Binding a YokE-like PH domain with a nanobody

The target is a bacterial YokE-like PH domain-containing protein: MAFVILQQVSSPHAKANARKTLDKPVALKYLTEYFTSDEYESLKKKFPNEVFYIWGAKLERGHQIPKMIPNKSLVLFRRGQRVFRLGAIHALFVKPELAEYLWGVDEYGETWSIVYMLSRVRDVSFPMCEVNQVIGRKSTDNWQGMTALEGESAELAIAYIKQHIGK

The starting nanobody, numbered sequentially, is: QVQLVESGGGLVQAGGSLRLSCVVSGSVPSNAPMGWYRQAPGKQRELVAAIASPTLIVYVDSVKGRFTISKDNAKKTVYLQMNSLKPEDTADYFCNLYNTSGGYYNVWGQGTQVTVSS

Predicted structure:
């Protein structure tokens, strides 16, 4: 992995969205109209059970997309002070209509147009403060909602995660 | 200005031990994480071990149980005790200080060579 995405799932909207697509998987068959034929077939090949976990980000996060490379990016999801789930980005799309179908819109009429599908999803439980300290951040760093790591900070985060998974 | 100076590398037979030292000079946060990386010929530099606090230490799988990282804050020195050395541990070993809290630091030493003969 070359990148690690630190993702907060703490706001009321984030918790509601997680219950729909992150806490349980979504069936591909319900998403057909939101993908081209090529995209749909690619997803079927990768996910033979035709279900996957999905998360999203507001379009204002678009500058982070170059650090959210499919098959090279690990995502850590935290709720409060603990990381509760991790997964790898398999595919990433900018699809506002899909996002609106999945999660609706917020109070300003905006949706989470950057949509990504997760593979190798795993339940975990470890402190946010330890992740922060290992990667050289303030222990109380709140990840600014979403933060993408690269280089040494990504390597440190991956080593920490592997150490906790193997226990 | 911050500088890192490694020492303790050398030639050792497989199964042997070495202790690397990394002395920090200059003004840095005492809680900044520090680590050891290594680079074998023709390979990318990789993390070996890092220490963020006495109770928060990470190792890569290939060295876990054989290598121990520690820090002496009074001496501003980070150590890597390498036991049960294998030929595949042969590399240049680099000390790194990486921190983004209270200022950006990504400082590397010049390295110390470890050669493990079979």
């Amino acid at each position: 992995m070359a990148f690690v995405i630190l993702q907060q799932v703490s706001s009321p909207h984030a918790k509601a969205n997680a219950r729909k697509t992150l806490d349980k998987p979504v069936a591909l068959k319900y998403l057909t109209e939101y993908f081209t034929s090529d995209e749909y077939e690619s997803l079927k090949k990768k996910f033979p059970n035709e279900v996957f976990y999905i998360w999203g980000a507001k379009l204002e996060r678009g500058h982070q997309i170059p650090k959210m490379i499919p098959n090279k990016s690990l995502v850590l999801f935290r709720r409060g002070q603990r990381v509760f789930r991790l997964g790898a980005i398999h595919a990433l799309f900018v699809k506002p209509e899909l996002a609106e179908y999945l999660w609706g819109v917020d109070e300003y009429g905006e949706t989470w147009s950057i949509v990504y599908m997760l593979s190798r999803v795993r339940d975990v439980s470890f402190p946010m403060c330890e992740v922060n300290q290992v990667i050289g951040r303030k222990s109380t760093d709140n990840w600014q909602g979403m933060t993408a790591l690269e280089g040494e900070s990504a390597e440190l985060a991956i080593a920490y995660i592997k150490q906790h998974i193997g226990k | 200005q911050v500088q890192l100076v490694e020492s303790g590398g050398g030639l050792v037979q497989a199964g042997g031990s070495l202790r690397l030292s990394c002395v920090v000079s200059g003004s840095v946060p005492s809680n900044a994480p520090m680590g050891w990386y290594r680079q074998a010929p023709g390979k990318q530099r990789e993390l070996v071990a890092a220490i963020a606090s006495p109770t928060l230490i990470v190792y890569v799988d290939s060295v876990k149980g054989r290598f121990t990282i520690s820090k002496d804050n009074a001496k501003k020195t980070v150590y890597l005790q390498m036991n049960s050395l294998k030929p595949e541990d042969t590399a240049d070993y680099f000390c790194n200080l990486y921190n983004t809290s209270g200022g950006y630091y990504n400082v590397w030493g010049q390295g110390t060579q470890v050669t493990v003969s079979s």

All structures and binding outcomes here are computational predictions, and none comes from an assay.

The first round makes the replacement L56Y in the nanobody's CDR2, where leucine packs against the target's Glu130, Gln133, Val134 and Tyr160. According to the prediction, the variant binds about as well as its parent, the starting design, which is kept. The pose changes, however: Tyr56 contacts the target's Pro96 and Thr111, suggesting that its ring fits the original site poorly.

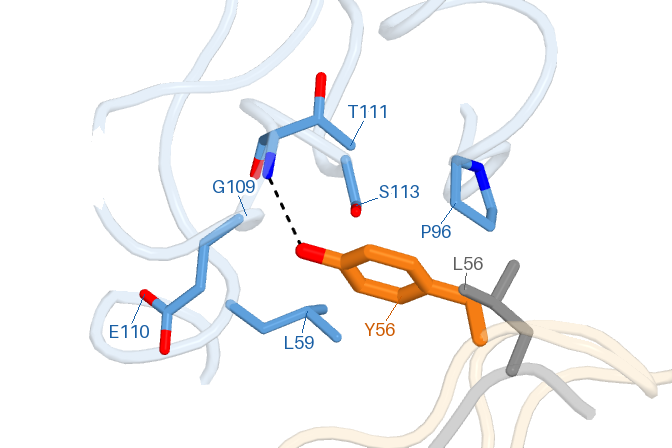
L56Y near target Pro96 and Thr111, with the old binder laid onto the new pose; the old side chain is gray, the new one orange and the target blue. Only one of the repeated predictions is pictured each time, with dashes for its possible hydrogen bonds; the description keeps to bonds found in a majority of the models.

Next comes L56W+Y98E+T100E. Besides Leu56, this alters CDR3, where Tyr98 rests on the target's Glu152 and Ser153 and Thr100 hydrogen-bonds to its Gly136. Modelled binding moves sharply downward, and no reliable pose emerges. Extra bulk at 56 or negative charge near Glu152 could be responsible.

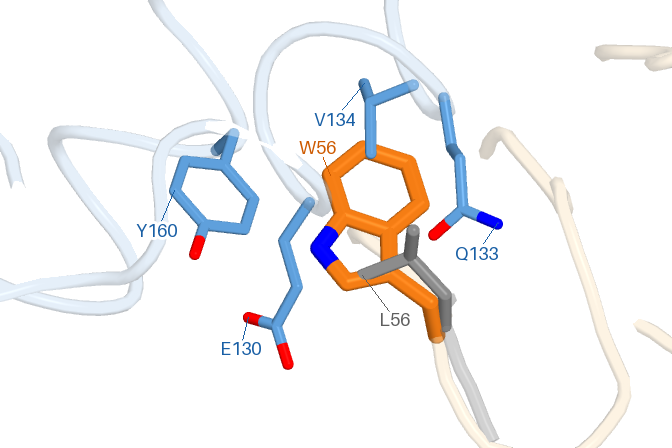
L56W overlaid on the parent's pose, with target Glu130, Gln133, Val134 and Tyr160.

P33L+L56G+V58L again replaces Leu56, along with CDR1's Pro33, which lies against target Gly136, and CDR2's Val58, which meets target Val134, Ala159 and Tyr160. Severe impairment is predicted, with no dependable placement. Glycine gives up leucine's nonpolar surface, a plausible cost, though the other replacements may contribute.

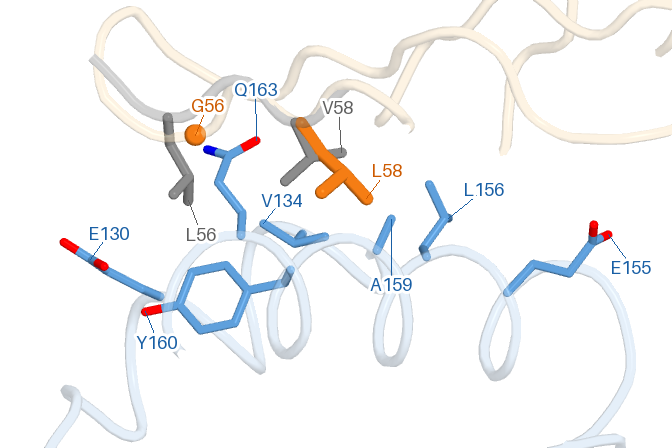
V58L and L56G overlaid on the parent's pose, with target Val134, Ala159 and Tyr160.

P33T+T100S+N106S changes the two residues just seen at target Gly136, and CDR3's Asn106, which hydrogen-bonds to target Glu152. Affinity is estimated to be higher, and this variant becomes the parent. Thr33 hydrogen-bonds to the target backbone at Gln133 and Val134 and packs on Val134 and Leu156. Ser100 keeps a backbone bond to Gly136 and adds bonds to Ile135 and Arg137, while Ser106 still reaches Glu152. Small hydroxyl groups seem suited to the exposed backbone where this target helix ends, but no replacement can be credited alone.

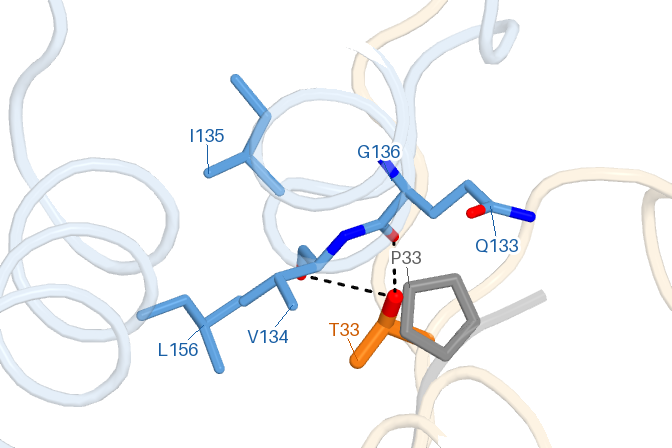
P33T beside target Gln133, Val134, Gly136 and Leu156.

In Y59H+N99Y+S101T+Y104F, the outgoing Tyr59 bonds through its backbone to target Gln163, and Asn99 grazes Gly136. Ser101 bonds to the target backbone at Gly136 and Lys138, and Tyr104 packs on and bonds to Glu152. The variant likely ranks far below the parent. His59 keeps its bond and Tyr99 remains marginal, but Thr101 loses steady contact and Phe104, lacking a hydroxyl, moves to Arg137. The binder's Val58 also leaves Val134, so a disturbed CDR3 may unsettle the wider interface.

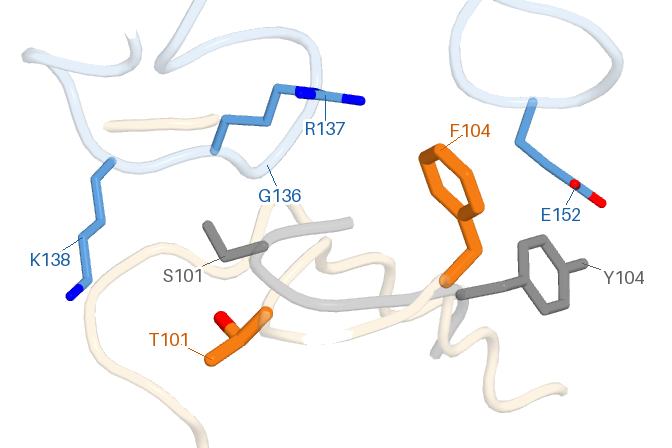
S101T and Y104F with target Gly136, Arg137, Lys138 and Glu152.

L56Y is now tried in the current parent, whose Leu56 still sits among target Glu130, Gln133, Val134 and Tyr160. The model suggests that it leaves affinity much lower. Tyr56 again ends up at the target's Pro96 and Thr111 in a different pose. That arrangement matched the starting design, but presumably forfeits what the present parent has gained.

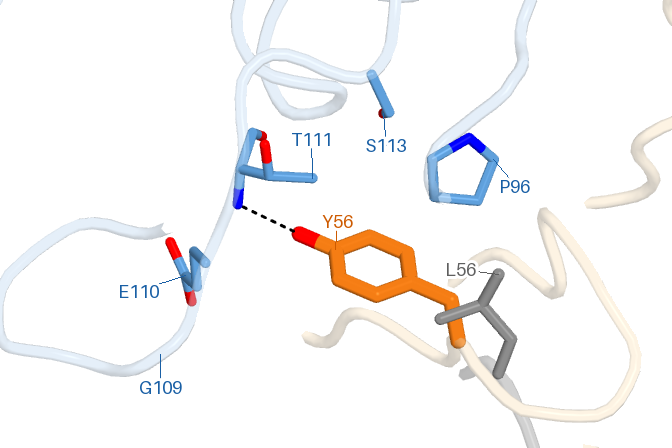
L56Y near target Pro96 and Thr111, with the old binder laid onto the new pose.

I57D+V58Y+S100A+S106W replaces Ile57, whose backbone bonds to target Gln163, the packing residue Val58, and the serines that bond to the target's Gly136 loop and Glu152. The variant is predicted to bind far worse and has no trustworthy pose. Lost hydroxyls and two added aromatic side chains are all possible causes.

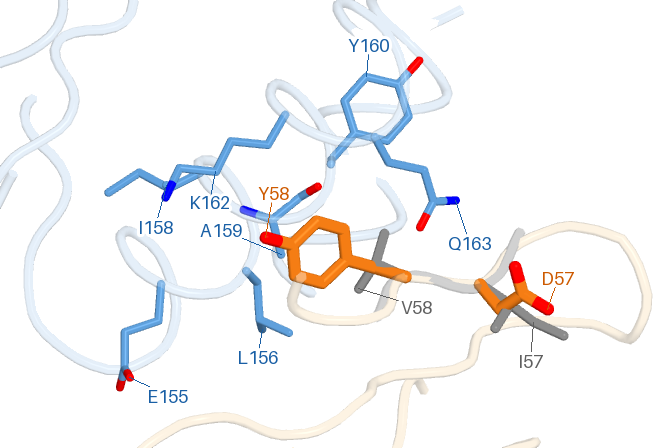
V58Y and I57D overlaid on the parent's pose, with target Ala159, Tyr160 and Gln163.

The next round takes V58Y alone, replacing the valine that lies against target Val134, Ala159 and Tyr160. Per the model, binding drops steeply, again without a reliable pose. This replacement is thus damaging by itself, probably because the space between the target's helices cannot take so large a ring.

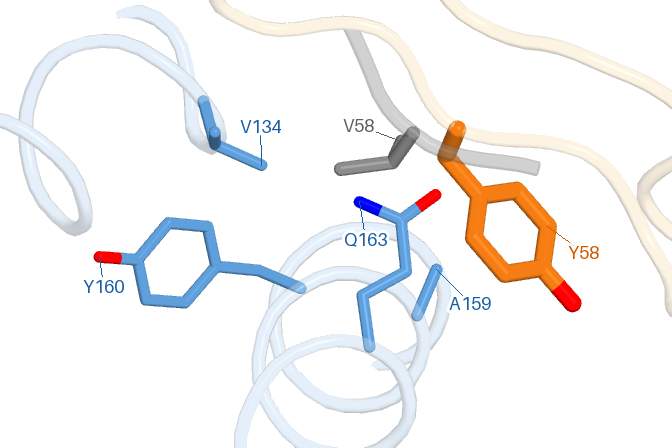
V58Y with target Val134, Ala159, Tyr160 and Gln163.

A50D+L56Y+I57R+S106G changes Ala50, which brushes target Leu156, together with Leu56 in its packing site, Ile57 at Gln163 and Ser106 at Glu152. A large impairment is computed, and the binder cannot be placed with confidence. L56Y could account for this alone, though aspartate beside the nonpolar Leu156 may add a penalty.

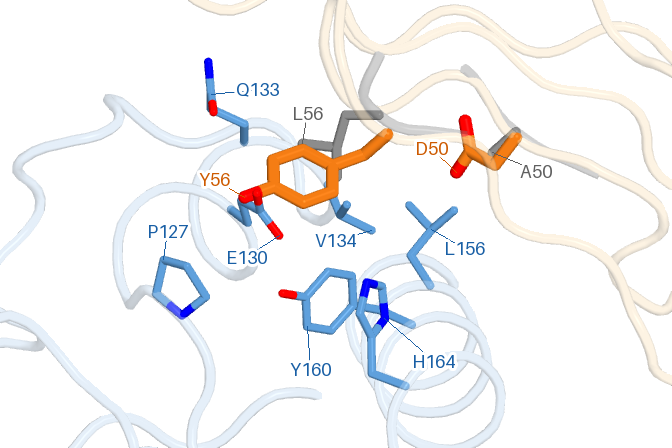
L56Y and A50D overlaid on the parent's pose, with target Val134, Leu156 and Tyr160.

I57P+V58I+N99S+S101A alters Ile57 at target Gln163, Val58 between the helices, and Asn99 and Ser101 at Gly136. Estimated affinity is close to that of the parent, which stays. Ile58 keeps valine's partners, Pro57 still bonds to Gln163, Ala101 keeps the backbone bond to Gly136, and Ser99 remains marginal. Bonds made by the main chain apparently survive a change of side chain if its shape is preserved.

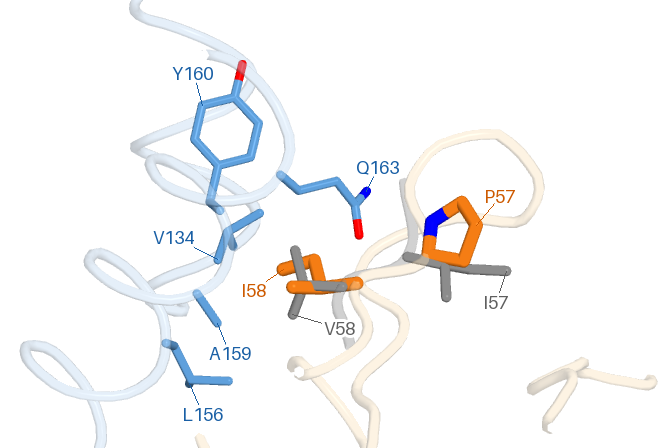
V58I and I57P with target Val134, Ala159, Tyr160 and Gln163.

V58T+Y59W+N99T+S106F involves Val58 at the nonpolar patch, Tyr59 at target Gln163, the peripheral Asn99 and Ser106 at target Glu152. The binder likely ranks well below its parent, and no convincing pose is found. Threonine brings a hydroxyl into nonpolar surroundings and phenylalanine cannot hydrogen-bond to Glu152, but their effects are not separable here.

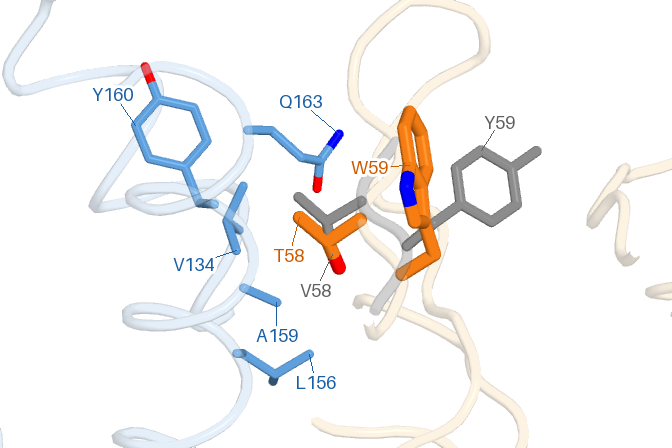
V58T and Y59W with target Val134, Ala159, Tyr160 and Gln163.

S100E replaces the serine that bonds to target Ile135, Gly136 and Arg137. The model suggests that affinity ends up lower. Glu100 forms a salt bridge with Arg137 and keeps the Gly136 backbone bond, but loses the bond to Ile135, and the binder's Ser101 gives up some of its bonds to the loop. An exposed charge pair seems not to repay the loss of a close fit to the backbone.

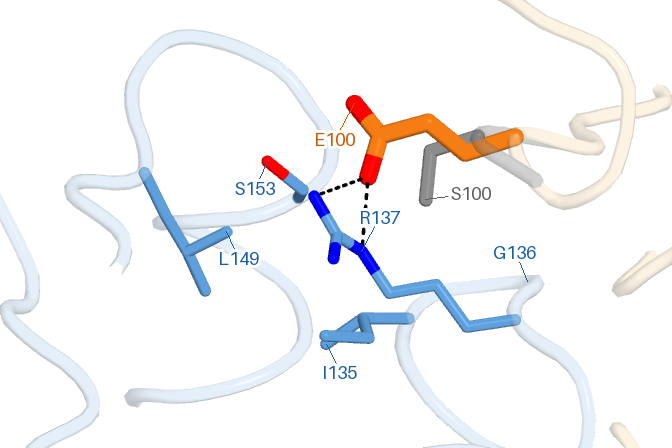
S100E with target Ile135, Gly136 and Arg137.

I57V+S100T+S101P+Y104S changes Ile57 at target Gln163, both serines on the Gly136 loop, and Tyr104 at Glu152. The prediction is that it binds worse than the parent. Val57 keeps its bond, but Thr100 bonds only to Gly136, and the binder's Ser104 and Ser106 both miss Glu152. Pro101 hardly meets the target, plausibly because proline has no backbone NH to donate.

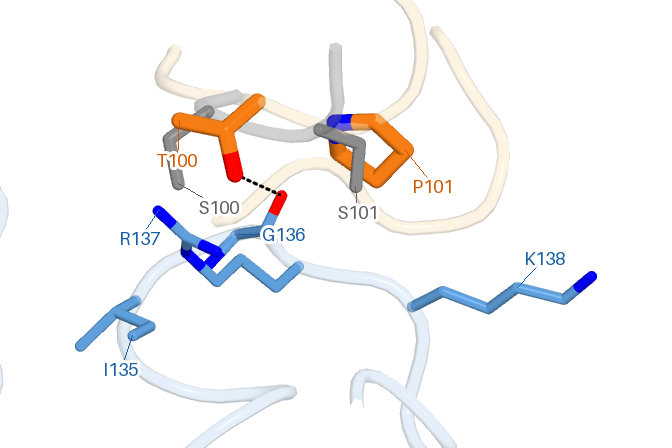
S100T and S101P along target Ile135, Gly136, Arg137 and Lys138.

V58H+Y98N+S100I replaces Val58 between the helices, the loop-binding Ser100, and Tyr98, which now packs on target Ile135, Glu152 and Ser153. Modelled binding falls a long way, leaving no credible pose. Two packing residues become more polar while a hydrogen-bonding one becomes nonpolar, and any of these mismatches might matter.

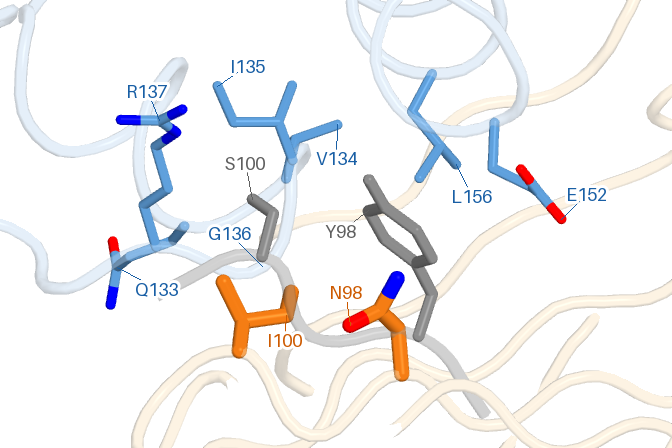
S100I and Y98N overlaid on the parent's pose, with target Ile135, Gly136, Arg137 and Glu152.

N99S is then made alone, at a CDR3 residue that only grazes target Gly136. Enhanced binding is predicted, and the variant becomes the parent. Ser99 is just as marginal, so its contacts do not explain the gain. An effect on CDR3's shape is possible, although no net gain appeared when N99S came with other replacements.

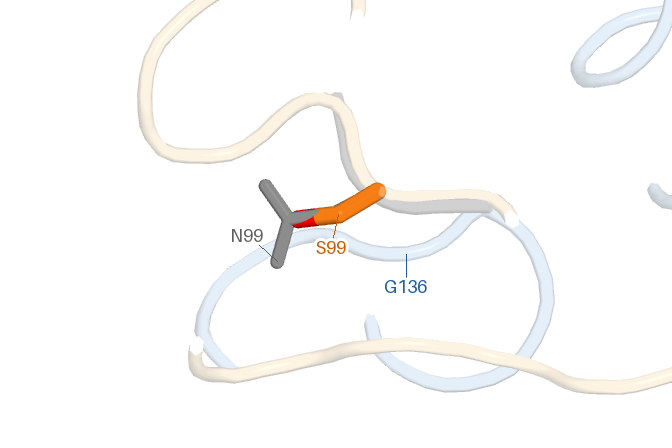
N99S beside target Gly136.

T33V+S99N+S101G+Y104I reverses that replacement and changes Thr33, bonded to the target backbone at Gln133 and Val134, Ser101 at Gly136 and Arg137, and Tyr104 at Glu152. Affinity is estimated to be near that of the parent, which is retained. Val33 packs on Val134 without hydrogen bonds, Gly101 keeps the backbone bond, and Ile104 leaves Glu152. The losses may be offset elsewhere, as the binder's Tyr37 packs on Glu152 and its Tyr98 bonds to Ser153.

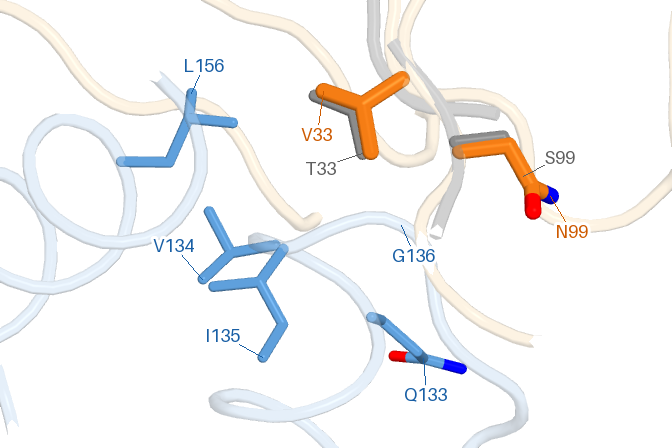
T33V and S99N with target Gln133, Val134 and Gly136.

N31I+A32Y+I57T+S101A alters CDR1's Asn31, which lies against target Arg137 and Lys138, and Ala32, which has no steady contact, along with Ile57 at Gln163 and Ser101 at Gly136 and Arg137. The variant likely ranks above the parent and is carried forward. Ile31 keeps asparagine's partners, Tyr32 makes no steady contact, Thr57 and Ala101 keep their backbone bonds, and Thr33 regains packing on Val134. Isoleucine may suit the hydrocarbon stems of arginine and lysine, but no replacement is isolated.

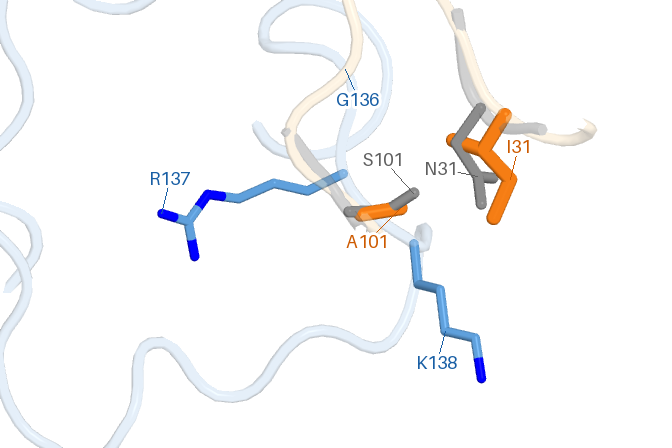
N31I and S101A with target Gly136, Arg137 and Lys138.

This last variant is the best overall, with a confidently modelled interface and predicted binding far above that of the start. It carries N31I+A32Y+P33T+I57T+N99S+T100S+S101A+N106S, giving the sequence: QVQLVESGGGLVQAGGSLRLSCVVSGSVPSIYTMGWYRQAPGKQRELVAAIASPTLTVYVDSVKGRFTISKDNAKKTVYLQMNSLKPEDTADYFCNLYSSAGGYYSVWGQGTQVTVSS

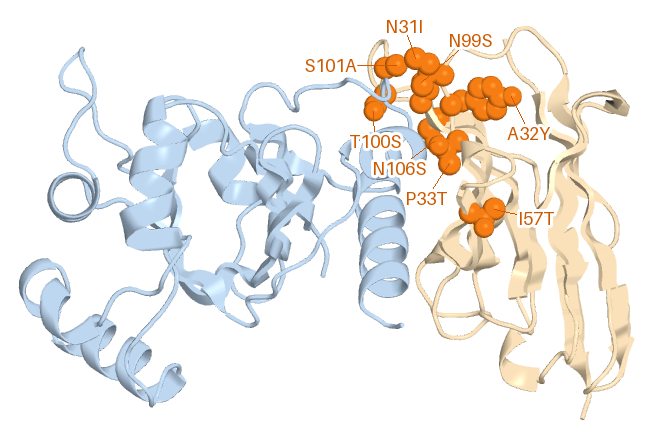
The final complex, with the target pale blue, the binder pale orange and side chains that differ from the start as orange spheres.

Against this target, the predictions favor medium-sized aliphatic side chains on the helical patch around Val134, Ala159 and Tyr160: leucine at binder position 56, and valine or perhaps isoleucine at 58. Tyrosine at either position is disfavored. Positions 57 and 59 hold target Gln163 through their backbones, and 57 accepts several uncharged side chains.

At the target's Gly136 and its neighbors, the predictions favor small residues that fit closely against the backbone: threonine or possibly valine at binder position 33, serine at 99 and 100, and alanine, serine or glycine at 101, with Ile31 alongside Arg137 and Lys138. Around target Glu152, they favor keeping the binder's Tyr98 for packing and a small polar residue at 106, while Tyr104 appears more replaceable. Glutamate at 100 is best avoided despite its salt bridge. So, on the weaker evidence of combined replacements, are proline or threonine at 101, polar residues at 58 and bulky aromatics at 106.